The antibody Fv in this study covers a patch of loops and strand edges on an S24 family peptidase from an Alphaproteobacteria bacterium, a surface that mixes aromatic side chains with charged ones. Every structure and binding effect described here is computed, and none is measured.

The target sequence: MTGTEPIPVRSAARGGGDQEMFLEDGPIGYTPRPSNLNGVRGAYAIYMIGDSMEPRYQQGWLLHVNPFKPAIRGRDVVVYKKDKAALIKQFVGWERDALVLRQLNPARELKIPREEVAEVHLVVGVDQEG

The starting Fv: VH: QVQLVQSGAEVKKPGSSVKVSCKASGGTFRGSAVGWVRQAPGQGLEWMGVIGPFFKISDYPQRFQGRVTITADESTATAYMELRSLRSDDTAVYYCARNDFEEEDFFPFDYWGQGTLVTVSS VL: DIQMTQSPSSLSASVGDRVTITCRASDMDEDFLNWYQHKPGEAPKLLIYSASSLQTGVPSRFSGSGSGTDFTLTINNLQPEDFATYYCQQTYDYPFSFGGGTKVEIK

Predicted starting complex, target first:
Amino acid sequence: MTGTEPIPVRSAARGGGDQEMFLEDGPIGYTPRPSNLNGVRGAYAIYMIGDSMEPRYQQGWLLHVNPFKPAIRGRDVVVYKKDKAALIKQFVGWERDALVLRQLNPARELKIPREEVAEVHLVVGVDQEG
Amino acid sequence: QVQLVQSGAEVKKPGSSVKVSCKASGGTFRGSAVGWVRQAPGQGLEWMGVIGPFFKISDYPQRFQGRVTITADESTATAYMELRSLRSDDTAVYYCARNDFEEEDFFPFDYWGQGTLVTVSS
Amino acid sequence: DIQMTQSPSSLSASVGDRVTITCRASDMDEDFLNWYQHKPGEAPKLLIYSASSLQTGVPSRFSGSGSGTDFTLTINNLQPEDFATYYCQQTYDYPFSFGGGTKVEIK
């Protein structure tokens, strides 16, 4: 395994109320590995759901994700909550008790209690053609 | 406090495999990433791989060329590292280490197991 | 992969001295850098995380500084128990590589 194989596309379904998404078991397909994910065997792709990151990401665009790169201020993340809900937002930072995020549409800041956060993975690219 | 207790020392022949266990005593691996690190005699610390805190996504450096598998069983609070196709230069002390998710999102490894000596000899 | 170049590879010092260990990352512009102390027969021990944050229970004579590509561990007022090998580790980009280590020997 060289980390050059296609990356899995993870699927999500609506659930968890208010338009959050939930990951389903197993990939729904594979996509060509972008060069900035070479050597990251845990890398994956996921479709953008919803319009909260417009104009940066349109619904149905395929986001490339590195689960082992830390969140960086101003970069975009996939946030997984402990109830398995997921959100795609811009990372602002950590406060003592909360993860601080920003959405672009409508523009506003969001806070998720630290105890509700499961994992935060960095978005490192996008494929507009899915 | 949480302690990481590893399985005991092993003597192996070349070509065989070893599976080292790492159990969280008095706690769980839920919410913890678990890293694996080794040190061969006279060498520095070498990163071997990680398993993520909740979805248990694992990854390994390319230099092990598919010889390593890292898994976890949350029901027993135990992580495992299996190294296959052993060679004499795999003789080392193997450590597991935990990232404390509640404090950091940048993977400092704050608790370490006691180490497991694996000796590979003919 | 990010290579971590650590220097010196070894040093000798006396109790009470100030020692400085450096670590350079081949390609990094953040402070995702940890320092560990490792003594023979023991597990590694986290000293510093995020380049400069002191881990709970670590004496204040240990300090870390730097960001980006250049990082420093400083031990003030060196004590007999500080005889050990010290390693930096980056967690900015997988795989989370270690420096080659610095062995600190007490004269």

Numbering runs sequentially along each chain, without an antibody scheme. Binder residues are labelled heavy or light. At the start, heavy CDR-H2 lies against target Y80 and E119, both chains meet at target F68, and the light chain reaches target K69, P70 and I72. Each step is compared with the template, the best design so far.

## Step 1: light E30D

With light E30D, the design ranks far lower. The glutamate in CDR-L1 rests against target I72, while the aspartate variant yields no reliable binding pose. The charge is unchanged, so the shorter reach may be the problem.

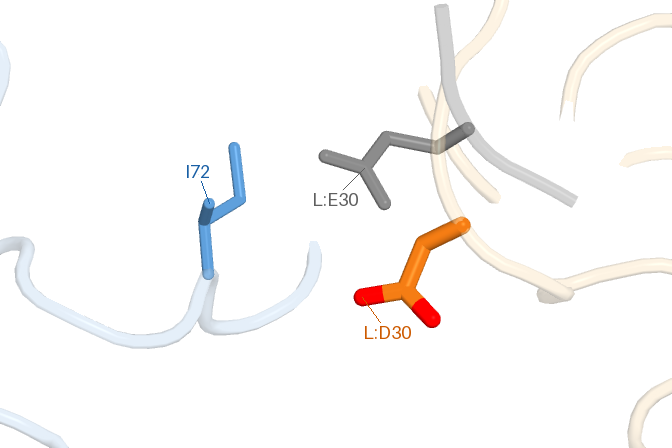
Light E30D beside target I72, with the old side chain in gray, the new one in orange and the target in blue. These views use one predicted model apiece and draw its polar contacts as dashes; the description keeps to bonds found in a majority of the models.

## Step 2: heavy G31S + E103T

Predicted affinity is higher for heavy G31S + E103T, which becomes the template. Position 31 in CDR-H1 makes no lasting contact either way, and position 103 in CDR-H3 only grazes target R114. The gain appears next door, where heavy E102 forms a backbone hydrogen bond to R114. The loop may settle better, though neither replacement can be credited alone.

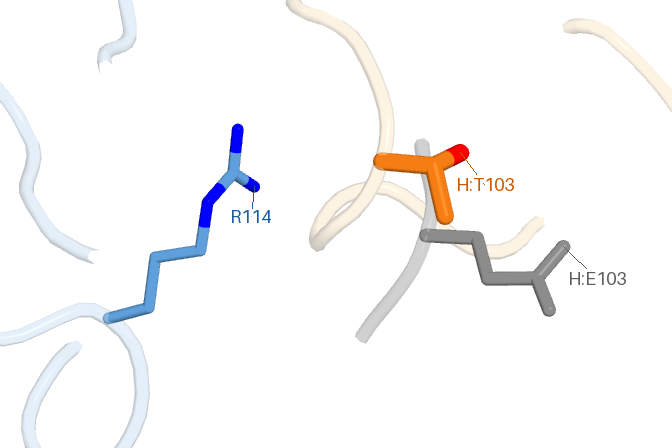
Heavy E103T near target R114.

## Step 3: heavy S58T

Heavy S58T leaves the ranking about level and is not kept. Both side chains sit at the fringe of the interface, brushing target F68. Heavy I57 picks up target P67 while heavy Y60 lets go of target R41, apparently an even trade.

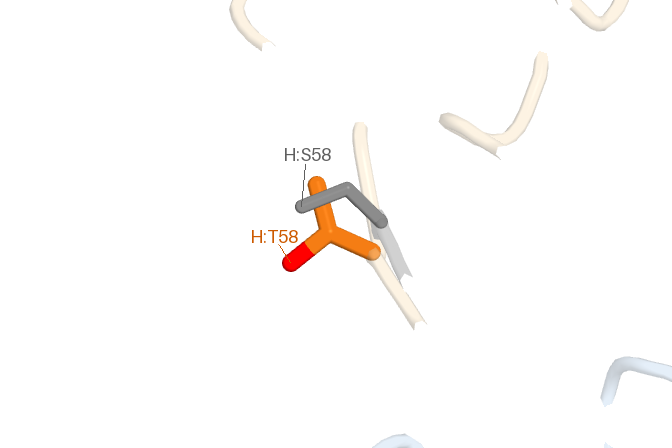
Heavy S58T, with no target residue close enough to draw.

## Step 4: heavy D59W + F106S

Heavy D59W + F106S is far inferior by the score, and no dependable pose emerges. Heavy D59 in CDR-H2 hydrogen-bonds to the backbone of target R41 and lies against R41 and F68, whereas heavy F106 has no consistent contact. Swapping a small hydrogen-bond acceptor for a bulky ring is the likelier cause, although the pairing leaves that open.

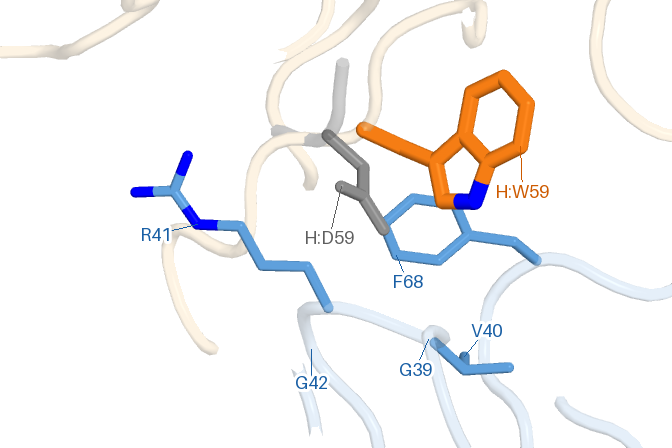
Heavy D59W among target V40, R41, G42 and F68.

## Step 5: heavy V50Q + F55T

The pair heavy V50Q + F55T ranks lower. Glutamine still touches target F68, but puts a polar group against the ring. Threonine keeps target Y80 and adds a hydrogen bond to E119, while giving up L23. Heavy D59 gains a salt bridge to target R41, yet the new polar contacts seem not to repay the losses, which include the bond from heavy E102 to target R114.

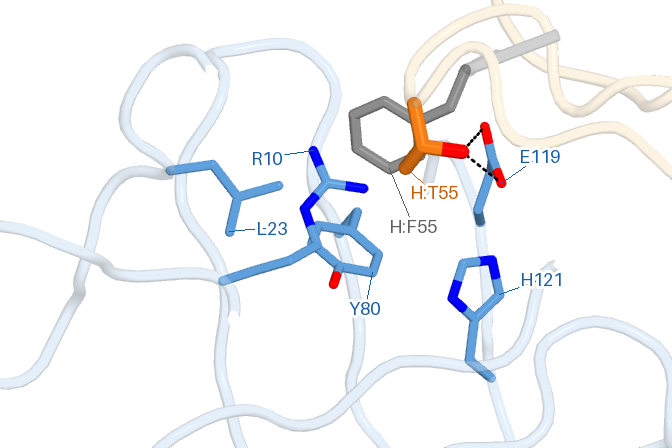
Heavy F55T with target L23, Y80 and E119.

## Step 6: heavy P53V + F55L

Heavy P53V + F55L brings a much higher predicted affinity and is the new template. Valine touches target E119 less than proline does. Leucine releases target L23 but retains Y80 and the backbone hydrogen bond to E119.

Around them, heavy F54 gains target Y80, heavy I57 gains Y44 and heavy R30 gains K82, while heavy F101 loses V117. Removing the proline and trimming the ring may together let CDR-H2 seat more closely.

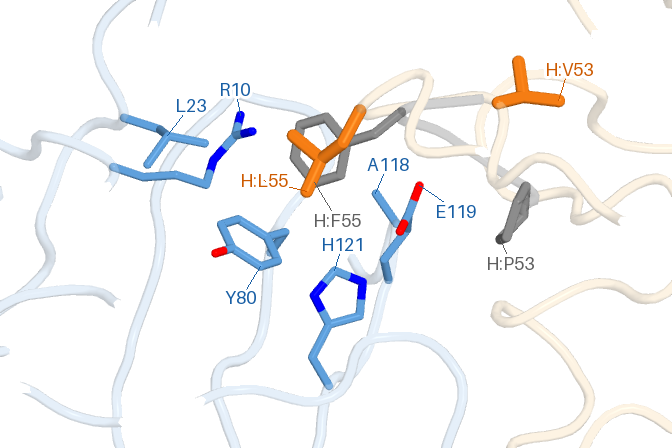
Heavy P53V + F55L with target L23, Y80, A118 and E119.

## Step 7: heavy D105S

Predicted affinity is essentially unchanged by heavy D105S, so the template stays. The aspartate in CDR-H3 leans on target W94, and serine makes no stable contact. That packing alone appears to be worth little.

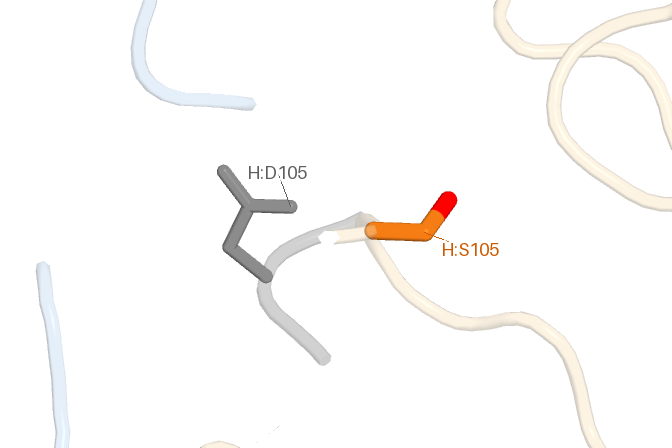
Heavy D105S, with the old binder laid onto the new pose and no target residue near enough to draw.

## Step 8: heavy I57V + D105I

The design carrying heavy I57V + D105I ranks much lower. Valine keeps target G42 and F68 but exchanges Y44 for P67, and heavy L55 loses its packing against target E119. Isoleucine at 105 does not hold target W94. Since serine loses W94 harmlessly, suspicion falls on position 57, though a hydrophobic residue at 105 could carry its own cost.

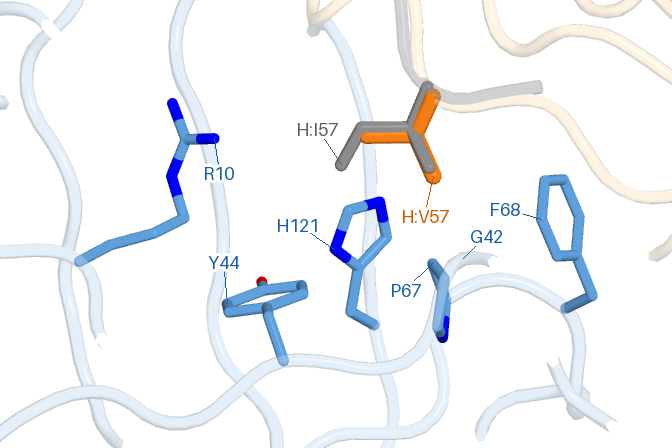
Heavy I57V with target G42, Y44, P67 and F68.

## Step 9: heavy F106W

Heavy F106W is about equal by the score and is not adopted. Phenylalanine only skims target P70, while tryptophan spreads across F68, K69 and P70. The contacts do not explain why this extra coverage earns nothing.

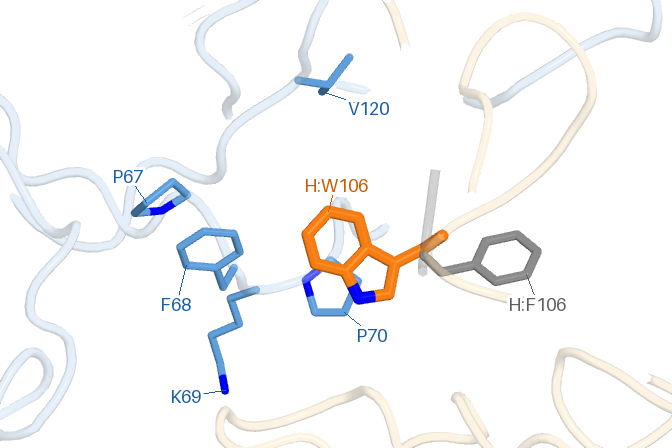
Heavy F106W beside target F68, K69 and P70.

## Step 10: heavy F54Y + I57R

For heavy F54Y + I57R, predicted affinity is far lower, and the variant finds no trustworthy pose. In the template, heavy F54 nestles among target Y80, K82, K84, A118 and E119, and heavy I57 lies on G42, Y44 and F68. An added hydroxyl could crowd the first site, and a long, charged side chain could disrupt the second.

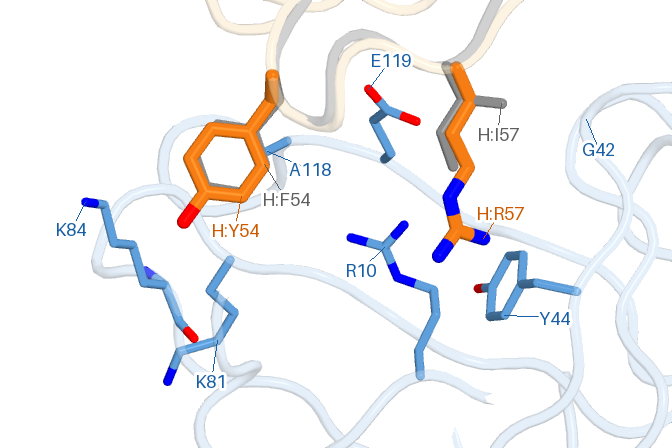
Heavy F54Y + I57R laid onto the earlier design's pose, near target Y44, K84, A118 and E119.

## Step 11: heavy L55F + T103G

Heavy L55F + T103G ranks far below the template. The restored phenylalanine touches target L23, Y80 and H121 but lacks the backbone hydrogen bond to E119, and glycine drops the faint contact with target R114. Heavy R30 leaves target K82 and approaches the like charge of K84. Phenylalanine does make the E119 bond in the starting design, so the trouble probably depends on its new context.

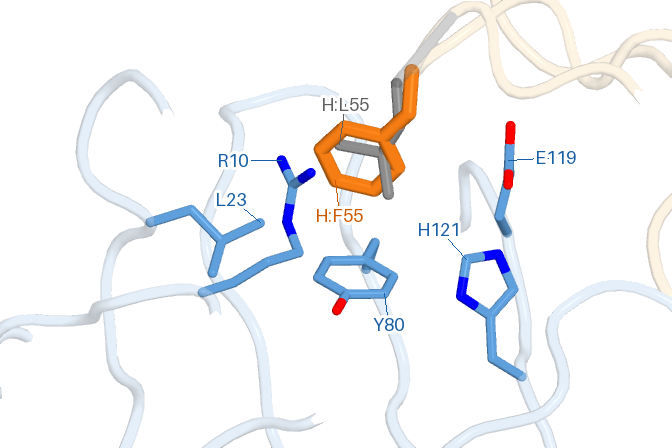
Heavy L55F with target L23, Y80, E119 and H121.

## Step 12: heavy V53K + light E30Y

Heavy V53K + light E30Y proves much inferior by the score. Lysine only grazes target E119, forming no salt bridge, and tyrosine rests on target I72 as glutamate does. The losses lie elsewhere: heavy R30 gives up its packing and hydrogen bond at target K82, and heavy F54 leaves Y80. Lysine may unsettle these nearby loops, but the tyrosine cannot be ruled out.

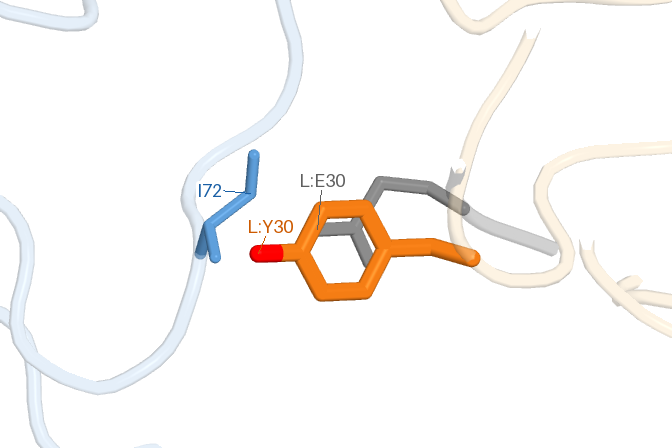
Light E30Y beside target I72.

## Step 13: heavy D105N

The single replacement heavy D105N ranks higher and is carried forward. Where aspartate merely leans on target W94, asparagine hydrogen-bonds to it. Heavy F101 also gains target V120, and heavy Q65 gains T2. A neutral amide seems to suit this spot, making a bond that neither serine nor isoleucine provides.

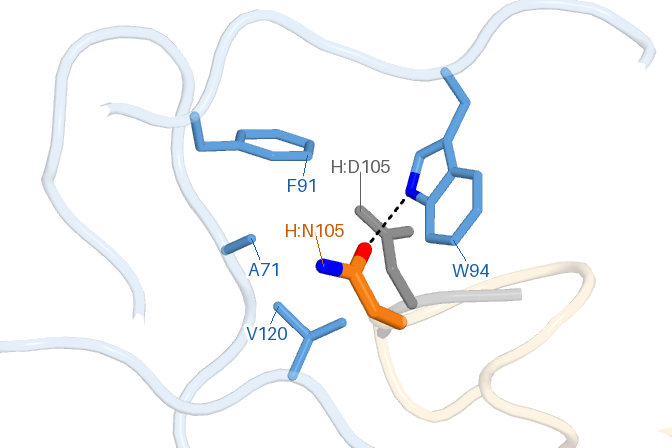
Heavy D105N with target A71, F91, W94 and V120.

## Step 14: heavy F101E + F107H

Predicted affinity is lower with heavy F101E + F107H. The CDR-H3 ring at 101 covers target A118, E119 and V120, whereas glutamate only brushes K82 and R114. Histidine at 107 loses target F68, although heavy F106 moves in against it. The salt bridge from heavy E102 to target K82 also goes. Both sites plausibly prefer a nonpolar ring.

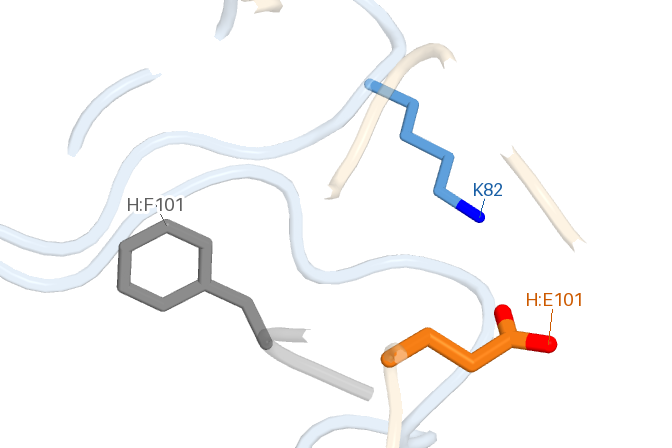
Heavy F101E near target K82, with the old binder laid onto the new pose.

## Step 15: heavy I57F + light T91V

Heavy I57F + light T91V ranks much lower. Phenylalanine keeps target Y44 and F68, trading G42 for P67 and H121. Light position 91 hardly reaches target P70 with either side chain. Heavy R30, S31 and F101 lose target K82, A118 and V120 respectively, so the larger ring may push the heavy chain out of place.

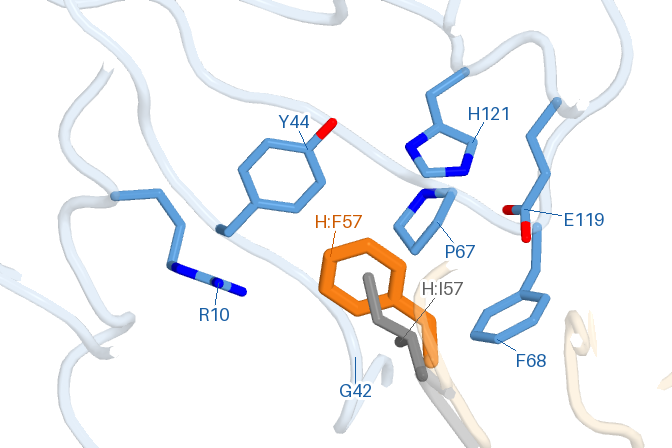
Heavy I57F with target G42, Y44, P67, F68 and H121.

## Step 16: light Y94F + F96V

Light Y94F + F96V is far inferior by the score. Both original CDR-L3 rings press on target F68. Phenylalanine at 94 still does, but valine at 96 falls short, and heavy-chain contacts with target T2, K82 and V120 vanish. A gap beside F68 is a likely cause, though the missing hydroxyl may matter too.

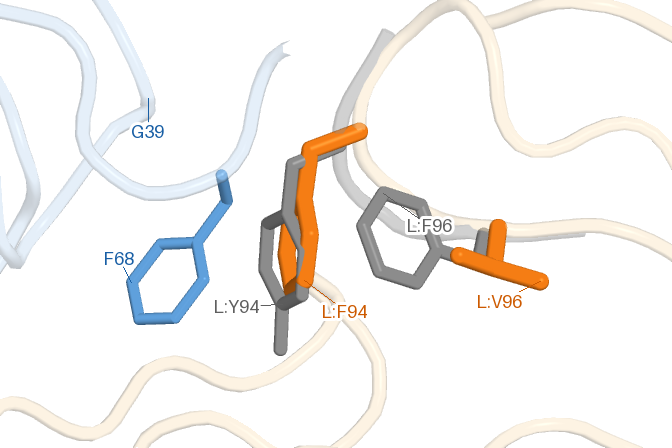
Light Y94F + F96V with target G39 and F68.

## What the target wants

The best design is the one from step 13, carrying heavy G31S, P53V, F55L, E103T and D105N. It ranks far higher than the start, and its interface is predicted with confidence.

Its sequence: VH: QVQLVQSGAEVKKPGSSVKVSCKASGGTFRSSAVGWVRQAPGQGLEWMGVIGVFLKISDYPQRFQGRVTITADESTATAYMELRSLRSDDTAVYYCARNDFETENFFPFDYWGQGTLVTVSS VL: DIQMTQSPSSLSASVGDRVTITCRASDMDEDFLNWYQHKPGEAPKLLIYSASSLQTGVPSRFSGSGSGTDFTLTINNLQPEDFATYYCQQTYDYPFSFGGGTKVEIK

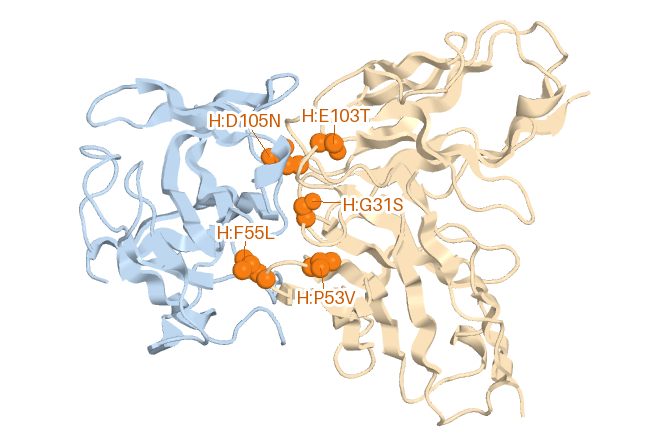
The final complex, with the target in pale blue, the binder in pale orange and the side chains that differ from the start as orange spheres.

The predictions favor a hydrophobic collar around target F68, built from heavy V50, I57 and F107 and light Y94 and F96. Along the target surface from Y80 to E119, they favor phenylalanine at heavy 54 and 101, and leucine at heavy 55 alongside valine at 53, with the backbone hydrogen bonds to E119 intact.

Polar anchors complete the modelled interface. Heavy D59 bonds to the backbone of target R41 and G42, heavy R30 and E102 hold target K82, and light D93 pairs with target K69. Heavy E102 and T103 make backbone bonds to target R114. The clearest single preferences are a neutral amide at heavy 105, facing target W94, and glutamate over aspartate at light 30, beside target I72.

The predictions discourage shrinking the rings around target F68, making the hydrophobic contacts polar, putting bulk at heavy 59 and replacing the isoleucine at heavy 57, though all of this evidence comes from paired replacements. Extra bulk at heavy 58 or 106 brings no predicted benefit, even where it adds contacts.